Side-chain swaps in a nanobody against a cyanobacterial helix-turn-helix domain protein

The target was a helix-turn-helix domain protein from Cyanophyceae.

Target sequence: MNNKGHTSSDTTFGQRIQAQRVKKGHSQRSLAQLVGVHHTYLSKLENNSSAYPPKVAVIRQLAQHLKLDATELSYLAGRIPPEDAKVVAELAKLYQKKLPVLLRALKNKRLVGKILKEL

Starting nanobody, numbered sequentially and not by an antibody scheme: QVQLQESGGGLVQPGGSLRLSCAASGFTISINAMGWFRQAPGKEREFVAASSSSGSSTNYADSVKGRFTISTDNAKNTVYLQMNSLNSGDTAVYYCAARRLFPGSISEAEEYAYWGQGTQVTVSS

All structures and binding effects described here were computed, not measured.

The first mutant combined Arg99Asn and Ser107Asn in the nanobody's CDR3 loop. Arg99 had formed a salt bridge with target Asp69, and Ser107 had rested against target Lys67. Predicted affinity was far lower than for the starting design, which was retained. No reliable binding pose emerged. Losing the charge pair may have contributed, but the two swaps were not separated.

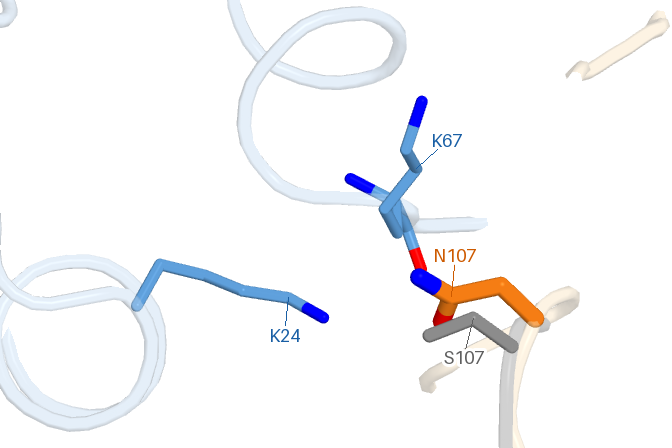
Ser107Asn overlaid on the earlier pose near target Lys24 and Lys67, with the old side chain gray, the new one orange and target residues blue. Dashes in these pictures mark polar contacts in a single prediction; some don't hold up in repeat predictions, and the text doesn't count them.

In CDR2, Ser56Glu and Ser57Val replaced serines that had, respectively, hydrogen-bonded to target Glu83 and grazed target Ala70. This mutant ranked far lower than the start. It could not be placed on the target with confidence, possibly because the new glutamate put one negative charge beside another.

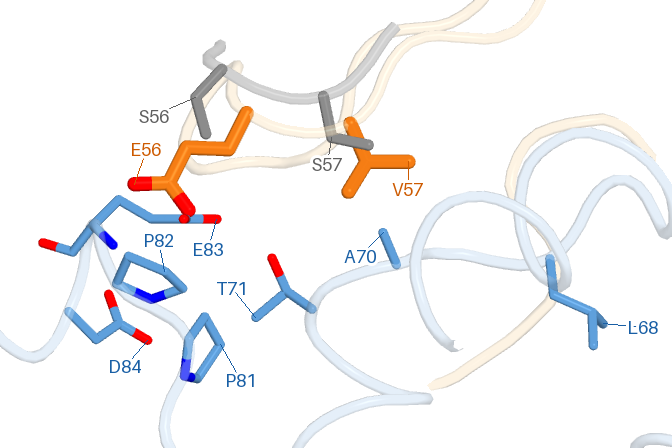
Ser56Glu and Ser57Val overlaid on the earlier pose near target Ala70, Glu83 and Asp84.

Ser105Asp and Ser107Tyr altered CDR3, where Ser105 had hydrogen-bonded to target Gln20 and Ser107 had contacted target Lys67. Computed binding went down from the starting level. Asp105 kept the Gln20 bond and added salt bridges to target Lys23 and Lys24, while Tyr107 lay against Lys67. However, the pose shifted and, despite gains elsewhere, nanobody Thr58 and Asn59 lost hydrogen bonds to target Gln64, with Asn59 also losing one to Lys67. That rearrangement may have outweighed the new charge pairs.

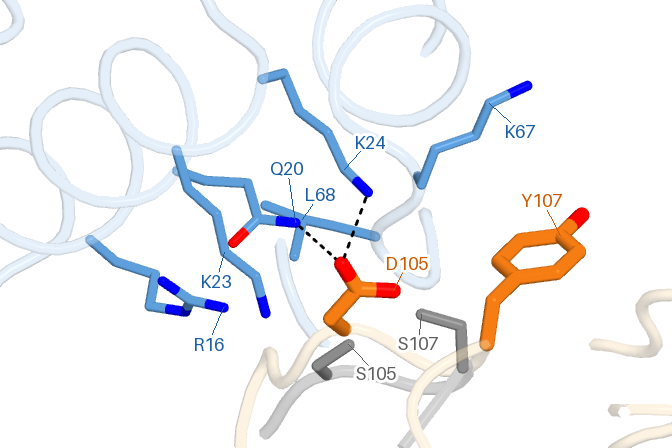
Ser105Asp and Ser107Tyr with target Gln20, Lys23, Lys24 and Lys67.

Ile31Met changed a CDR1 residue that had packed against target Leu119. The predicted effect was negative, and the start remained the best design so far. The modelled pose was too uncertain to assign contacts, although flexible methionine may have fitted less well than branched isoleucine.

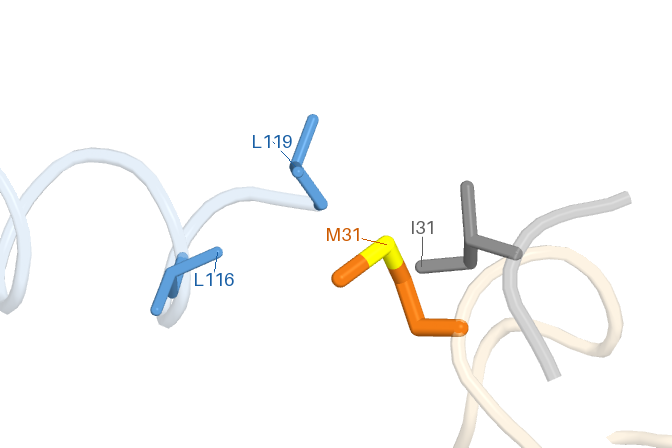
Ile31Met with target Leu116 and Leu119.

Gly104Ser and Ser105Tyr came together in CDR3. Gly104 had only brushed target Arg16, Leu68, Asp69 and Glu72, and Ser105 had made its hydrogen bond to target Gln20. Predicted affinity was higher, and this mutant became the best design so far. Ser104 hydrogen-bonded to Arg16 and Glu72, while Tyr105 bonded to Arg16 and packed against Arg16, Gln20 and Leu68. The pair probably filled an underused patch with both polar and nonpolar contacts, though neither swap could be credited alone.

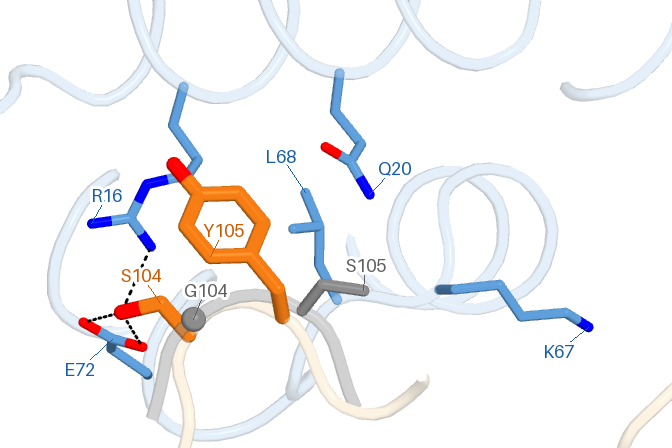
Gly104Ser and Ser105Tyr with target Arg16, Gln20, Leu68 and Glu72.

On that background, Asn59Gly in CDR2 was paired with Pro103Arg in CDR3. Asn59 had touched target Gln64 and Lys67 and hydrogen-bonded to Lys67 and the Ala63 backbone; Pro103 had made marginal contact with target Asp69 and Glu72. The mutant was inferior by the score. Gly59 held no lasting contact, Arg103 only skimmed Asp69, and nanobody Phe102 lost its packing. New polar contacts elsewhere apparently did not compensate, and adding a glycine while removing a proline may also have loosened both loops.

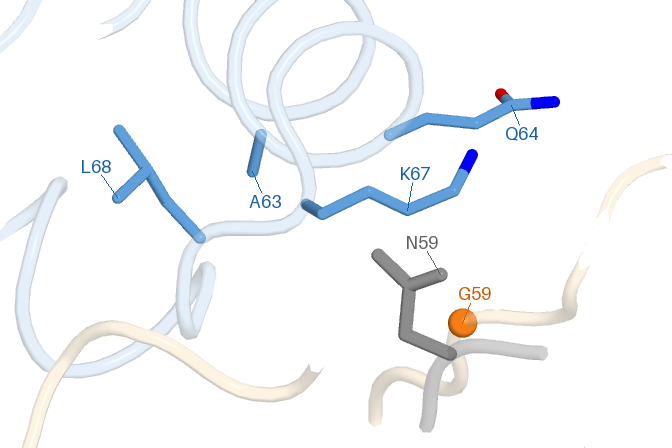
Asn59Gly with target Ala63, Gln64, Lys67 and Leu68.

Ile31Met was then made in the design carrying Ser104 and Tyr105, where Ile31 still lay against target Leu119. It ranked lower than the best design so far. Met31 scarcely reached Leu119, and weaker hydrophobic packing probably mattered more than a new hydrogen bond from nanobody Ser107 to target Lys24.

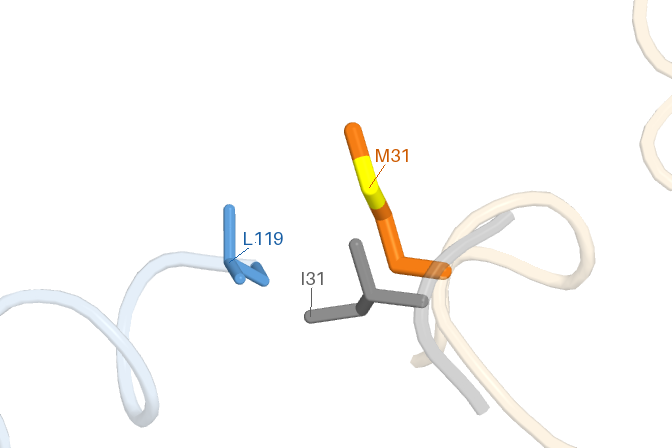
Ile31Met with target Leu119.

Ile106Gln and Ser107Asn changed adjacent CDR3 residues. Ile106 had packed along target Lys67, Leu68 and Asp69 and shared a backbone hydrogen bond with Lys67, which Ser107 also touched. Computed binding went down sharply, and the pair was dropped. The prediction gave no dependable pose. Polar glutamine may have suited the isoleucine site poorly, but Ser107Asn had now appeared in two large losses and could also have been responsible.

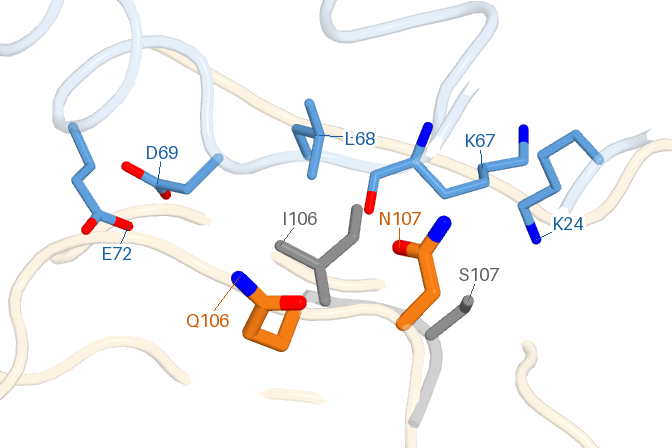
Ile106Gln and Ser107Asn overlaid on the earlier pose near target Lys24, Lys67, Leu68 and Asp69.

The next mutant carried Phe102Ser and Tyr105Leu in CDR3. Phe102 had rested on target Asp69 and Thr71, while Tyr105 had covered target Arg16, Gln20 and Leu68 and hydrogen-bonded to Arg16. The predicted effect was strongly negative. Without a trustworthy pose the cause remained uncertain, but removing two aromatic rings plausibly took away much of the loop's packing surface.

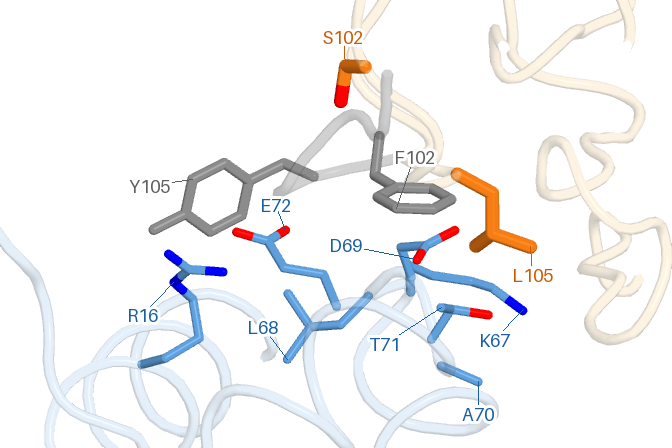
Phe102Ser and Tyr105Leu overlaid on the earlier pose near target Arg16, Leu68, Asp69 and Thr71.

Phe102Tyr and Tyr105Glu replaced the same two residues, which had met the target around Thr71 and Arg16, respectively. Predicted affinity was far lower than for the best design so far, and the binding pose was again unresolved. Glutamate might have paired with Arg16 but probably could not reproduce the ring's packing; the added hydroxyl at position 102 could also have interfered.

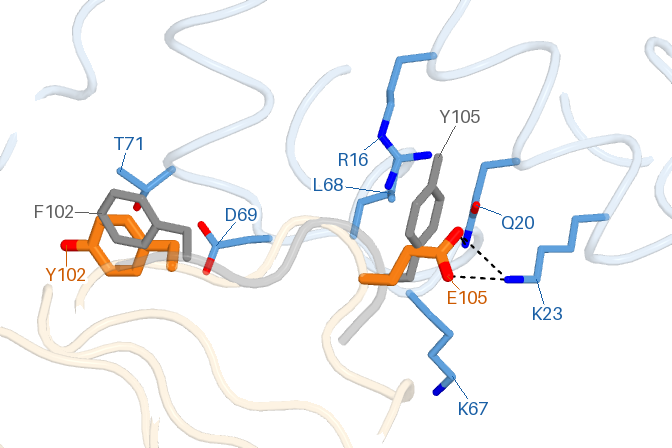
Phe102Tyr and Tyr105Glu with target Arg16, Gln20, Asp69 and Thr71.

Ser107Asp changed only the CDR3 serine that had lain against target Lys67. Computed binding went up, and the swap was carried forward. Asp107 preserved that contact and formed a salt bridge with target Lys24, while nanobody Tyr105 gained packing and a hydrogen bond with target His6. A short acidic side chain appeared well matched to a site flanked by two lysines.

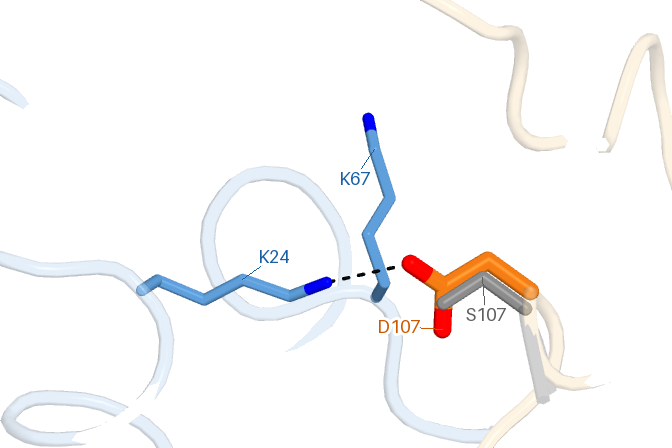
Ser107Asp with target Lys24 and Lys67.

Ser56Tyr in CDR2 was combined with Ile106Val in CDR3. Ser56 had hydrogen-bonded to target Glu83, and Ile106 had run alongside target Lys67 to Asp69. The mutant was superior by the score and became the best design so far. Tyr56 packed against target Arg60, Pro81, Pro82 and Glu83, and Val106 kept the isoleucine's contacts, including the backbone bond. Nanobody Ser52 and Arg100 gained hydrogen bonds to target Asp69 and the Leu119 backbone, respectively, while nanobody Asn59 lost one to target Gln64. The broader tyrosine surface was a plausible cause, although it was not tested alone.

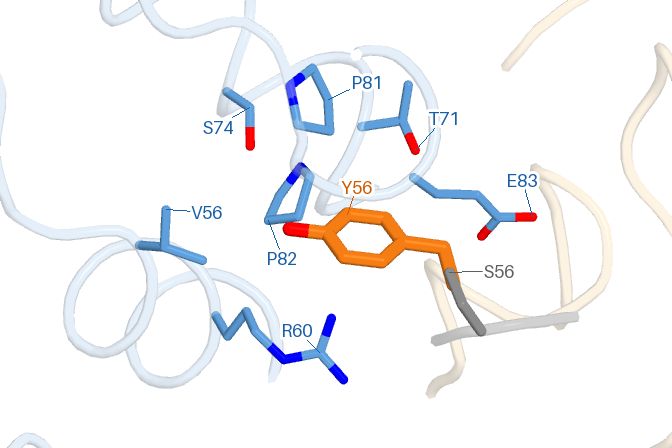
Ser56Tyr with target Arg60, Pro81, Pro82 and Glu83.

Asn59Thr altered a CDR2 residue that, in this design, had leaned on target Lys67. Predicted affinity was essentially unchanged, and the swap was not kept. Thr59 touched target Gln64 as well as Lys67, and a backbone hydrogen bond to Gln64 passed from nanobody Thr58 to Tyr60, suggesting an even exchange of contacts.

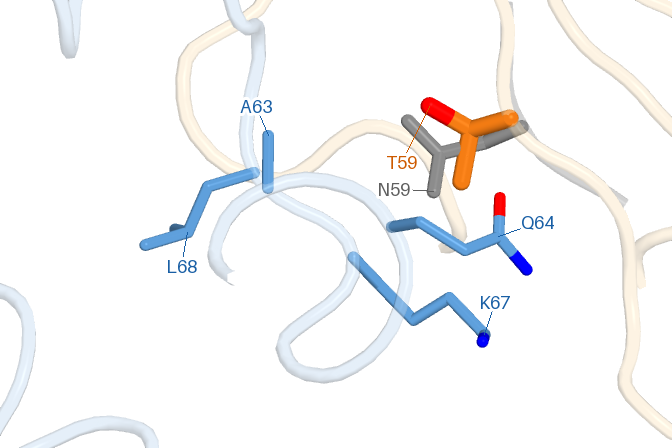
Asn59Thr with target Ala63, Gln64, Lys67 and Leu68.

Ser57Lys in CDR2 and Asp107Glu in CDR3 followed. Ser57 had packed against target Ala70 and hydrogen-bonded to its backbone, while Asp107 had paired with target Lys24 and touched Lys67. This mutant ranked far lower than the best design so far and yielded no credible pose. Lysine may have been too long for the serine's site, or glutamate's extra carbon may have misplaced the negative charge.

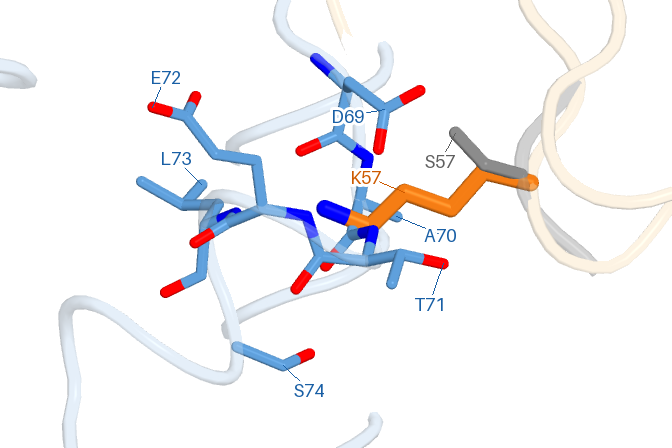
Ser57Lys overlaid on the earlier pose near target Asp69, Ala70, Thr71 and Glu72.

Ser52Glu replaced a CDR2 serine that had hydrogen-bonded to target Asp69. Computed binding stayed about level, so serine was retained. Glu52 bonded to target Thr71 instead, and nanobody Tyr56 gained contacts with target Thr71 and Ser74. One hydrogen bond had seemingly substituted for another, with little net benefit from the additions.

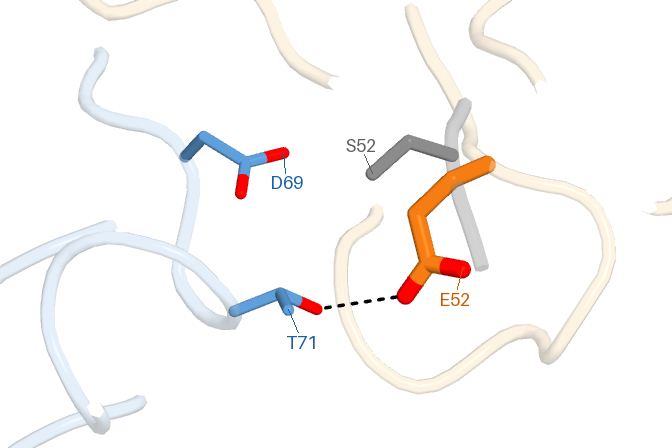
Ser52Glu with target Asp69 and Thr71.

Phe102Leu exchanged the CDR3 ring that had lain across target Asp69, Thr71 and Glu72. The predicted effect was positive, and the swap joined the best design so far. Leu102 still packed against Thr71 and Glu72, but nanobody Tyr56 lost contact with target Arg60 and Pro81, and nanobody Ser104 lost its bond to Glu72. These contacts did not explain the gain; the smaller side chain may simply have fitted more easily.

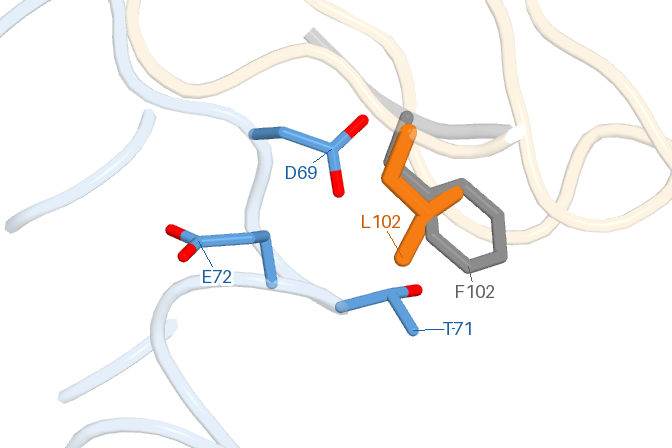
Phe102Leu with target Asp69, Thr71 and Glu72.

Tyr105Asn changed the CDR3 residue that had packed against target His6, Arg16, Gln20 and Leu68 and hydrogen-bonded to Arg16. Predicted affinity was lower, and tyrosine stayed. Asn105 made only a hydrogen bond to Gln20. Although some contacts appeared elsewhere, nanobody Asn59 and Ser104 lost bonds to the target backbone at Ala63 and Asp69. The small amide probably could not cover the surface that the ring had occupied.

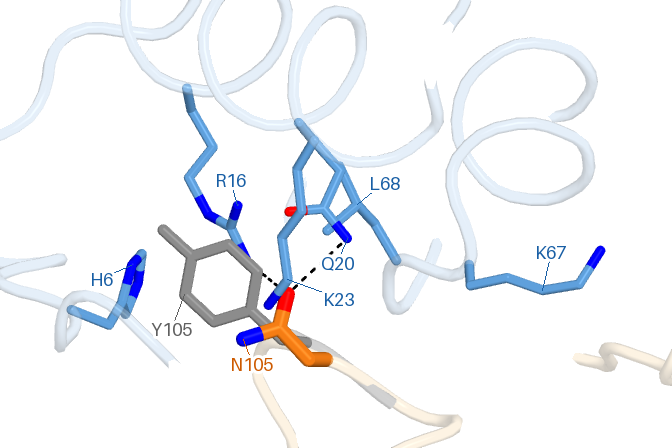
Tyr105Asn with target His6, Arg16, Gln20 and Leu68.

The best design overall carried Ser56Tyr, Phe102Leu, Gly104Ser, Ser105Tyr, Ile106Val and Ser107Asp. It ranked far higher than the start, and its interface was predicted with confidence.

Final sequence: QVQLQESGGGLVQPGGSLRLSCAASGFTISINAMGWFRQAPGKEREFVAASSSSGYSTNYADSVKGRFTISTDNAKNTVYLQMNSLNSGDTAVYYCAARRLLPSYVDEAEEYAYWGQGTQVTVSS

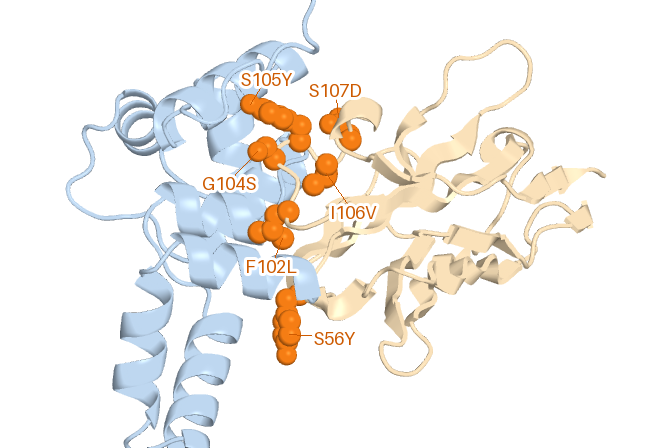
The final complex, with the target pale blue, the nanobody pale orange and side chains that differ from the start as orange spheres.

Taken together, the predictions favored a CDR3 that lay along target Lys67 to Glu72, held by backbone hydrogen bonds from nanobody positions 104 and 106. Within that loop they favored leucine over phenylalanine at 102, serine at 104 together with tyrosine at 105, and a branched hydrophobic residue, valine or isoleucine, at 106. Aspartate at 107 and the original glutamate at 108 complemented target Lys24 and Lys23. In CDR2, the favored design had tyrosine at 56 against target Glu83 and a small serine at 57 against the target Ala70 backbone, while glutamate at 52 and threonine at 59 were tolerated without benefit. In CDR1, isoleucine at 31 suited target Leu119.

The predictions directly disfavored methionine at nanobody position 31 and asparagine at 105. Less certainly, because the swaps came in pairs, they argued against other nonaromatic residues at 105, glutamate at 56, valine or lysine at 57, glycine at 59, asparagine at 99, glutamine at 106, and asparagine, tyrosine or glutamate at 107. Added salt bridges did not guarantee higher predicted affinity: the favored charge pair was one that left the surrounding contacts intact.